# Substitutions in a minibinder against a plant leucine-rich repeat protein

The target is a leucine-rich repeat-containing N-terminal plant-type domain-containing protein from rosids.

Target sequence: MLPFLLFLLFLTPHYFTHSLNQEGLFLDRVKQSLSDPRQSLSSWNDRDDTPCNWTGISCNNSTRRVDSVVLSNMGLEGPFPTLLCRLPSLSSLALDNNYINGSLPVNISTCQNLKFLNLSLNDLVGPIPATLSQIPNLRTLDLSINNFSGEIPASFGEFRQLETLNLGNNLLIRRVDTHFIGKHFHSESASTRI

Starting binder sequence: MSKHPYLEKKFLDEDGEPVLVAGYVDEEGKALLGVATPNSVNLKPQKDEEELEEAMLEALEEYGYDPDELDEDDFEEEDISREEFLSRVVNME

Structure prediction before any mutation:
Amino acid sequence: MLPFLLFLLFLTPHYFTHSLNQEGLFLDRVKQSLSDPRQSLSSWNDRDDTPCNWTGISCNNSTRRVDSVVLSNMGLEGPFPTLLCRLPSLSSLALDNNYINGSLPVNISTCQNLKFLNLSLNDLVGPIPATLSQIPNLRTLDLSINNFSGEIPASFGEFRQLETLNLGNNLLIRRVDTHFIGKHFHSESASTRI
Amino acid sequence: MSKHPYLEKKFLDEDGEPVLVAGYVDEEGKALLGVATPNSVNLKPQKDEEELEEAMLEALEEYGYDPDELDEDDFEEEDISREEFLSRVVNME
């Protein structure tokens, strides 16, 4: 009884005395959701009023909202932190060269303002979510050097803004029609070489 | 719907696996390189058509296409939209 009451009192005053803005609170929860054995996120101090000077965080100069989270090569471990998609202006997200694991969740598509997503060099597994193509302004998608499996989503042909895509060095597969290899390669390459 | 120059080459690599190398240039001169295999898709912007041509040749050589076979009708040209280009590269069609 008493230990639970003391615990609740401690949590309640802590909430009301925090000066960290809402985006900082989301990022603090992201920090808590990941294992950080190198302490790469040590500058992420919940006593700050904004996350805008935190390592890897950039804010728009006009709106002061977080628009970039770049945490490349920081030794971070754990599942993809979907709470990042609650950042309303997030346009650039890089978690490349970490130990992010598990599957990439289909609700990554709720990061509606992403233009740049780099998750390369991680321990991600399972299928690539076809829902990624629902991110309307995505220009760069790098999922290379993971353990993604299954088929490459055909819906990726429906990206409206995509300019950079890298799905290399995974466990992906697709069937290629035998018609694909017969047209000009068979008749032209063989005859001209000999 | 804009239609823009499309270049493609379909071939088998040294291991007999299918490879698609494709290029796309829009009306503003913006260029995209696409390279697809059964296990992978790569799409990269290029500065212009000249850089795209160099990148396409490098991709062909990377996958073992004989440079002596690059003359004349090596590429099929077509007037397609950007959306058609992306769909073909992603789906190897």

All structures and outcomes here come from computation, and none has been measured in an assay.

## Trial 1: K10S

With K10S, in the binder's first strand, predicted affinity holds steady. Lys10 rests against target Phe180, whereas the shorter serine hydrogen-bonds to target His184, and binder Pro18 gains contact with target Phe185. The exchange appears even, and the starting design remains the parent sequence.

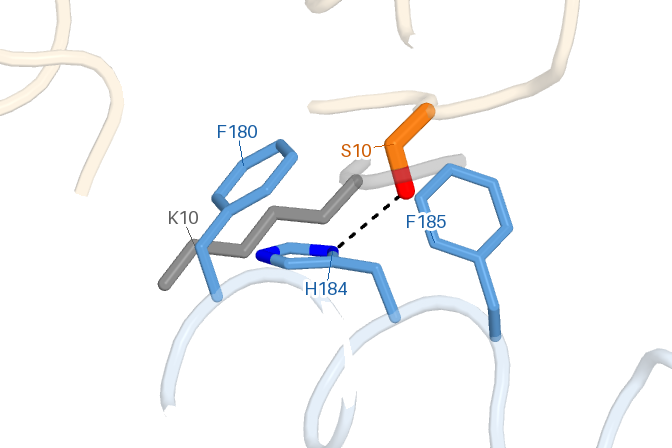
K10S beside target Phe180, His184 and Phe185, with the old side chain gray, the new one orange and target residues blue. Only one of the repeated predictions is pictured each time, with dashes for its possible hydrogen bonds; a bond that most other predictions lack is treated as absent in the text.

## Trial 2: D68S

D68S leaves predicted affinity essentially unchanged. Neither side chain at this binder loop position makes lasting contact with the target, so the lost charge probably matters little. Asp68 stays.

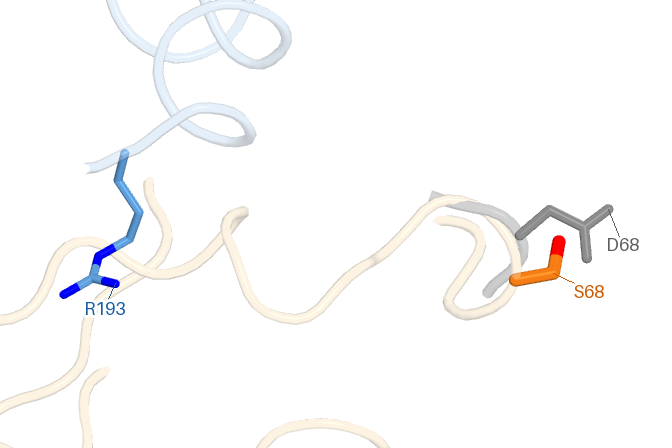
D68S, shown with target Arg193.

## Trial 3: K44E

Predicted affinity rises with K44E, in the fourth strand. Lysine and glutamate both merely graze target Glu163. The contacts do not explain the gain, and local charge pairing would have favored lysine. K44E enters the parent sequence.

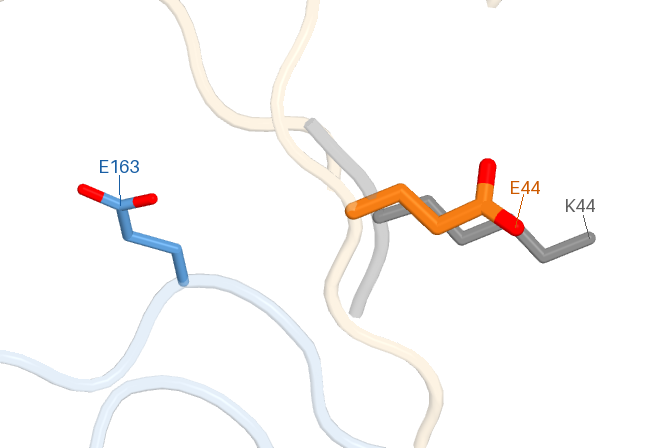
K44E near target Glu163.

## Trial 4: F11L/V41N/R82K

Under F11L/V41N/R82K, predicted affinity falls sharply, and the binder can no longer be placed reliably. In the parent, Phe11 only brushes target Phe180, but Val41 sits against target Ile152, Leu165 and Leu167, and Arg82 hydrogen-bonds to the target backbone at Arg160 and Leu162.

A polar asparagine would suit that hydrophobic patch poorly, and lysine lacks arginine's broad hydrogen-bonding head. Either could contribute, but the trial does not separate the substitutions. All are discarded.

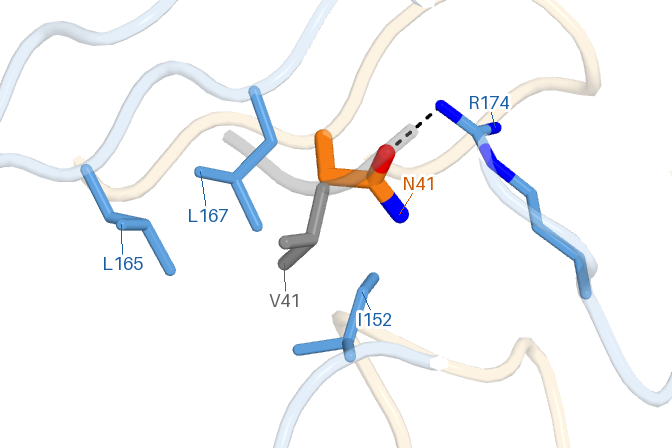
V41N with target Ile152, Leu165, Leu167 and Arg174.

## Trial 5: L12V

L12V makes little difference to predicted affinity. In the first strand, Leu12 reaches target Ile181 and Phe185, while the shorter valine retains only Ile181. The Phe185 contact seems dispensable, but the parent keeps leucine.

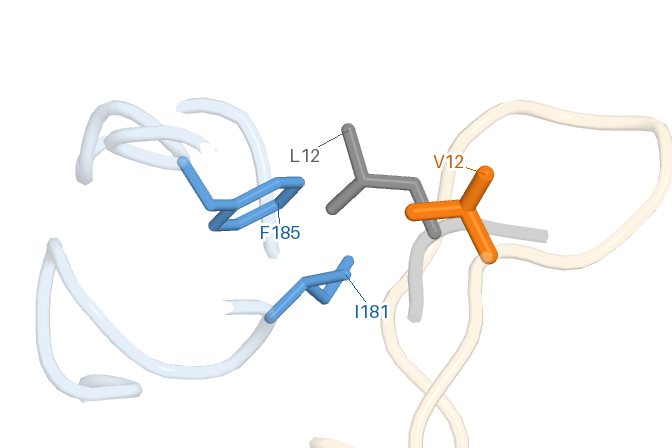
L12V beside target Ile181 and Phe185.

## Trial 6: L12A/L43F/L86Y

L12A/L43F/L86Y brings a large fall in predicted affinity. Ala12 scarcely reaches target Ile181 and Phe185. Phe43, in the fourth strand, keeps leucine's contacts with target Leu162 and Leu165 but trades Glu163 for Thr164. Tyr86, in the second helix, extends beyond target Gly157 and Phe159 to Arg160 and Leu162, hydrogen-bonding to the latter's backbone.

Meanwhile, binder Arg82 loses its bonds to that same stretch of backbone. The aromatic rings may crowd the site, though the thinner packing at position 12 could also matter. The parent stands.

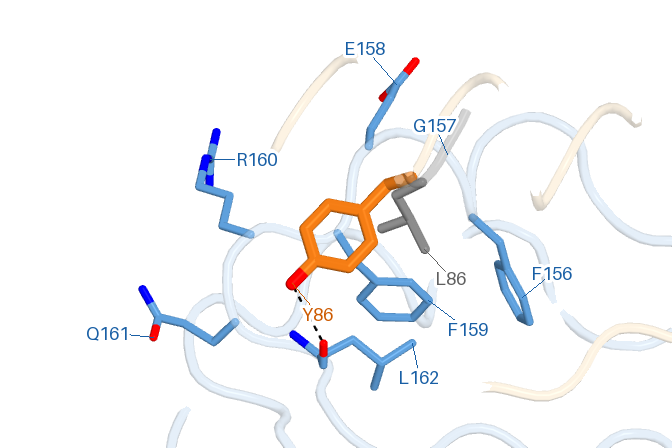
L86Y along target residues Phe156 to Leu162.

## Trial 7: L43F/L86I/S87A

Predicted affinity falls with L43F/L86I/S87A. Phe43 again exchanges target Glu163 for Thr164. Ile86 keeps target Gly157 but loses Phe159, and Ala87 settles closer to Gly157 than serine does. Binder Glu83 gains a salt bridge to target Arg160, while binder Asn91 leaves target Ala154.

Leucine's shape may fit better at 43, at 86 or at both. None of these substitutions is kept.

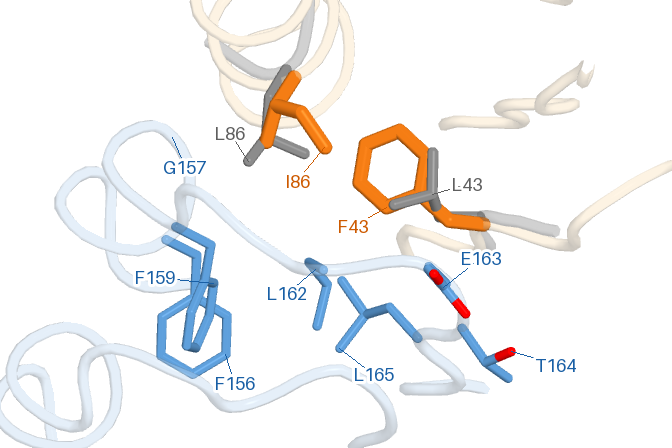
L43F and L86I with target Phe156, Gly157, Phe159 and Leu162 to Leu165.

## Trial 8: L43R

L43R alone makes predicted affinity fall steeply. Arginine preserves the backbone pairing with target Leu165 and adds a hydrogen bond to the backbone of target Leu162, but gives up leucine's packing on Leu162, Glu163 and Leu165. Binder Arg82 loses its backbone bonds, and binder Leu32 parts from target Glu163.

A long, charged side chain here seems to disrupt its neighbors, perhaps by competing with Arg82. Leu43 is retained.

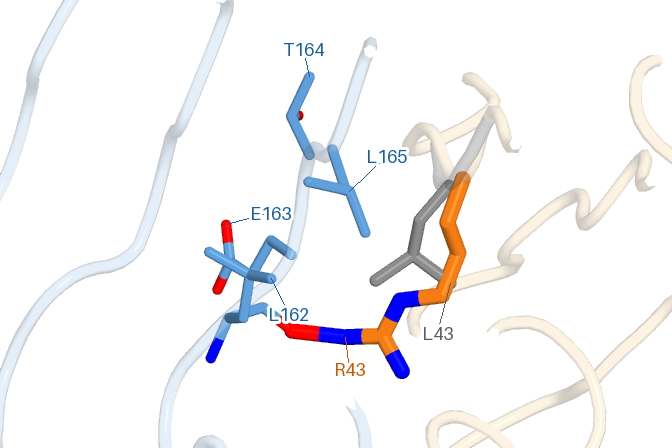
L43R against target Leu162, Glu163, Thr164 and Leu165.

## Trial 9: S40M/L43T/E83S

For S40M/L43T/E83S, predicted affinity stays level. Met40 keeps serine's backbone hydrogen bond to target Arg174, and position 83 still only skims target Gly157. Thr43 replaces leucine's packing with hydrogen bonds to the backbone of target Glu163 and Leu165, while binder Arg82 gains a salt bridge to Glu163.

Position 43 can therefore be polar, at least in this combination. Size may be what distinguishes threonine from arginine and phenylalanine. The parent is unchanged.

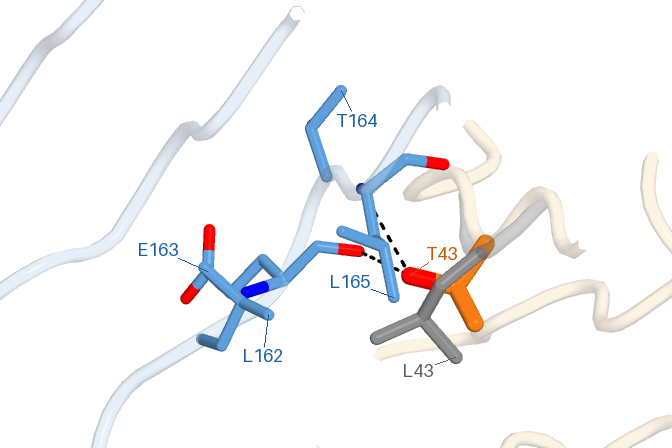
L43T beside target residues Leu162 to Leu165.

## Trial 10: V90I

V90I, in the second helix, is neutral for predicted affinity. Like valine, isoleucine lies against target Phe156 and Gly157, with its backbone bonded to target Arg174. The site apparently accommodates the extra carbon, although binder Asn91 loses touch with target Ala154. Val90 remains.

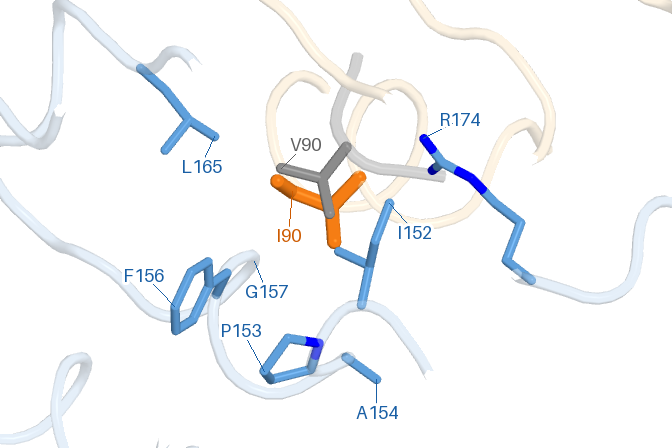
V90I among target Ile152, Ala154, Phe156, Gly157, Leu165 and Arg174.

## Trial 11: S40N/N42I/M92L

Predicted affinity hardly moves with S40N/N42I/M92L. Asn40 adds packing and a hydrogen bond at target Gly168, while Ile42, like asparagine, only grazes target Leu165 and Asn166. In the terminal loop, Leu92 keeps methionine's contacts with target Arg174 and Phe180 but misses Val176. Binder Arg82 also loses its bond to target Arg160. Gains and losses may cancel, and the set is not adopted.

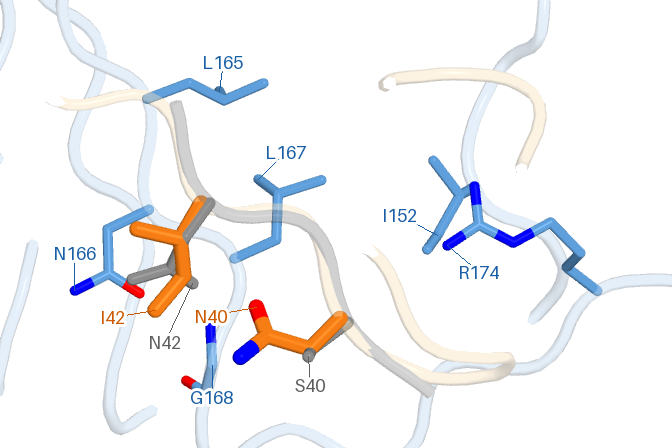
S40N and N42I with target Ile152, Leu165 to Gly168, and Arg174.

## Trial 12: E8A/L33F/N42L

With E8A/L33F/N42L, predicted affinity rises. Binder positions 8 and 33, in the first and third strands, make no sustained target contact before or after. Leu42 packs against target Asn166, which asparagine only brushes, and binder Glu17 gains hydrogen bonds to target Ser187 and the Glu188 backbone.

Leucine's longer nonpolar side chain is a plausible contributor, but indirect effects from the other substitutions cannot be excluded. All three join K44E in the parent sequence.

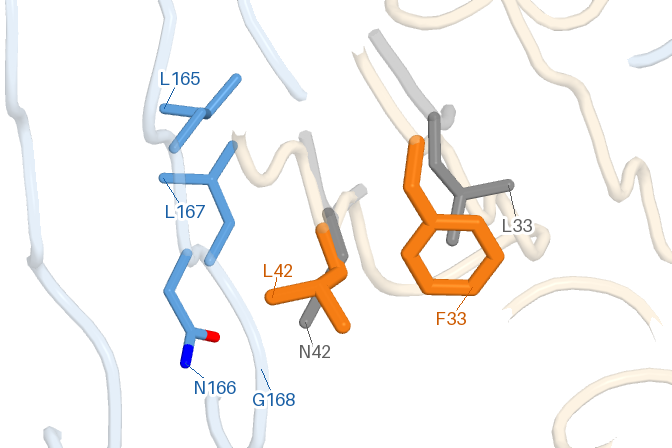
N42L and L33F with target Leu165, Asn166, Leu167 and Gly168.

## Trial 13: L32Y

L32Y yields about the same predicted affinity. In the third strand, tyrosine rests on target Glu163 as leucine does. Binder Lys30 gains a salt bridge to Glu163, while binder Glu17 releases target Ser187 and binder Leu12 leaves target Phe185. The position seems to have room for a ring, but Leu32 stays.

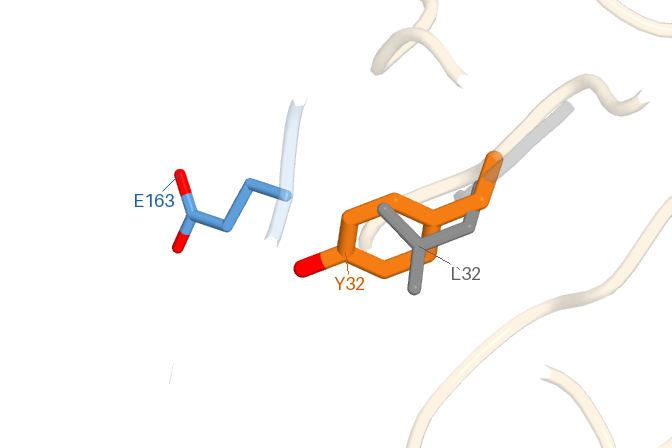
L32Y next to target Glu163.

## Trial 14: M92K

Predicted affinity falls heavily with M92K. Met92 lies against target Arg174 and Phe180, whereas lysine loses Phe180 and brings a positive charge close to Arg174. Binder Leu12 and Glu17 also lose contact with target Ile181 and Ser187, respectively.

Charge repulsion and lost nonpolar packing are the likely causes, consistent with the tolerance of leucine in trial 11. The parent keeps methionine.

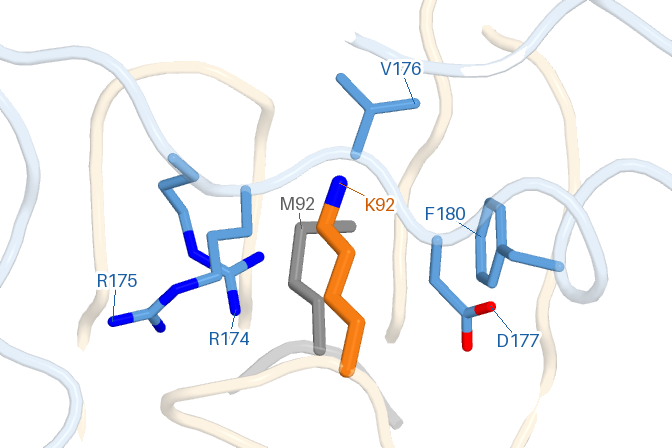
M92K with target Arg174 to Asp177 and Phe180.

## Trial 15: T37V/L43F/E44K

T37V/L43F/E44K produces a large fall in predicted affinity. The binder shifts on the target, and its Glu17 loses target Ser187 and Glu188. Val37 lacks the backbone hydrogen bond that Thr37 makes to target Arg174, and Phe43 keeps target Leu165 but loses Leu162 and Glu163. Lys44 still only skirts Glu163, but undoes the favorable substitution of trial 3.

Every design carrying Phe43 fares worse, which implicates the ring without isolating it. The set is rejected.

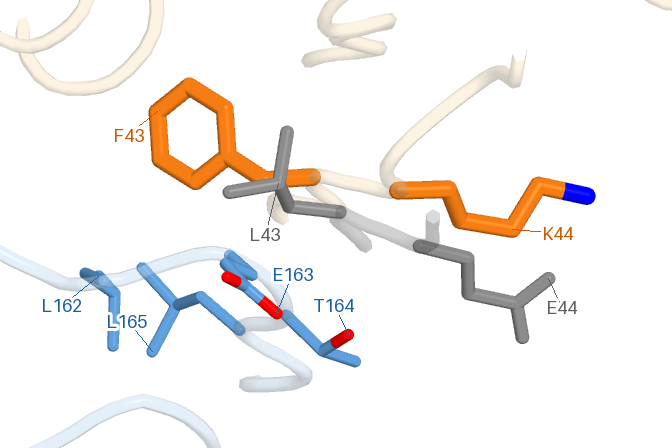
L43F and E44K alongside target residues Leu162 to Leu165.

## Trial 16: E93K

After E93K, predicted affinity is much as before. The binder's terminal Glu93 forms a salt bridge with target Arg193, while lysine only brushes target Phe180. The bridge seems to contribute little, perhaps because it is exposed to water. Glu93 is kept.

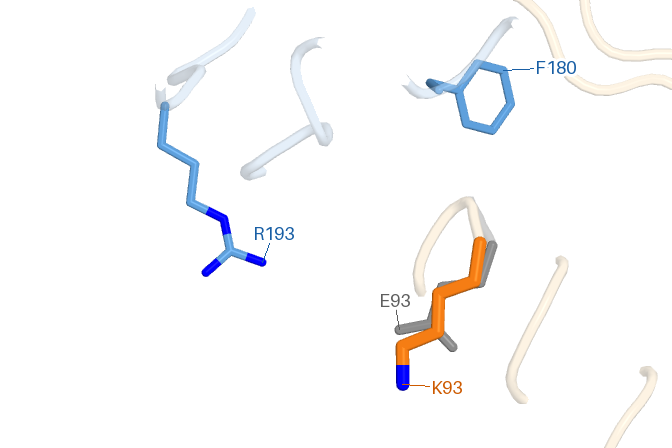
E93K with target Phe180 and Arg193.

## The final design: E8A/L33F/N42L/K44E

The best design comes from trial 12. Its modelled interface is confident, and its predicted affinity is far above that of the starting binder.

Final binder sequence: MSKHPYLAKKFLDEDGEPVLVAGYVDEEGKALFGVATPNSVLLEPQKDEEELEEAMLEALEEYGYDPDELDEDDFEEEDISREEFLSRVVNME

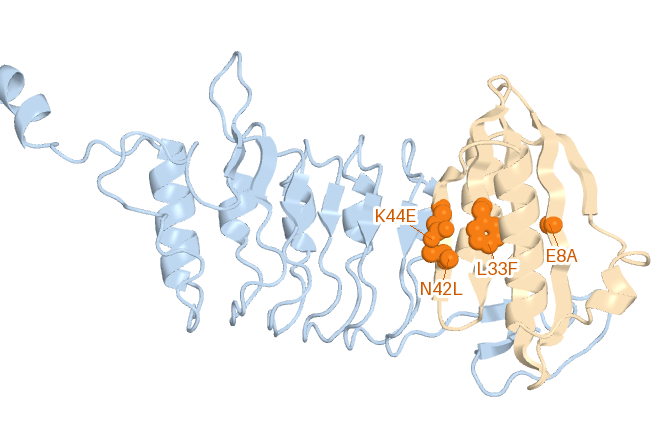
The final complex, with the target pale blue, the binder pale orange and side chains that differ from the start as orange spheres.

## What the target wants from a binder

The predictions favor a binder strand that pairs with the target backbone at Leu165 and Leu167. Along it, a nonpolar Val41 covers target Ile152, Leu165 and Leu167, and position 43 takes leucine or, in one combination, threonine. Glutamate is preferred to lysine at 44 for reasons the contacts leave open. Leu42 is favored together with Ala8 and Phe33.

From the second helix, the favored designs direct Arg82 at the target backbone around Arg160 to Leu162, place Leu86 on target Gly157 and Phe159, and set valine or isoleucine at 90 against target Phe156. Binder backbone groups at 37, 38, 40 and 90 engage target Arg174, and position 92 suits an uncharged, nonpolar side chain that reaches target Phe180. Binder positions 10, 32, 68 and 93 tolerate the replacements tried, as does 12 with valine.

The clearest things to avoid are arginine at 43 and lysine at 92. Aromatic rings at 43 or 86 and a polar residue at 41 are also suspect, although that evidence comes only from combined substitutions.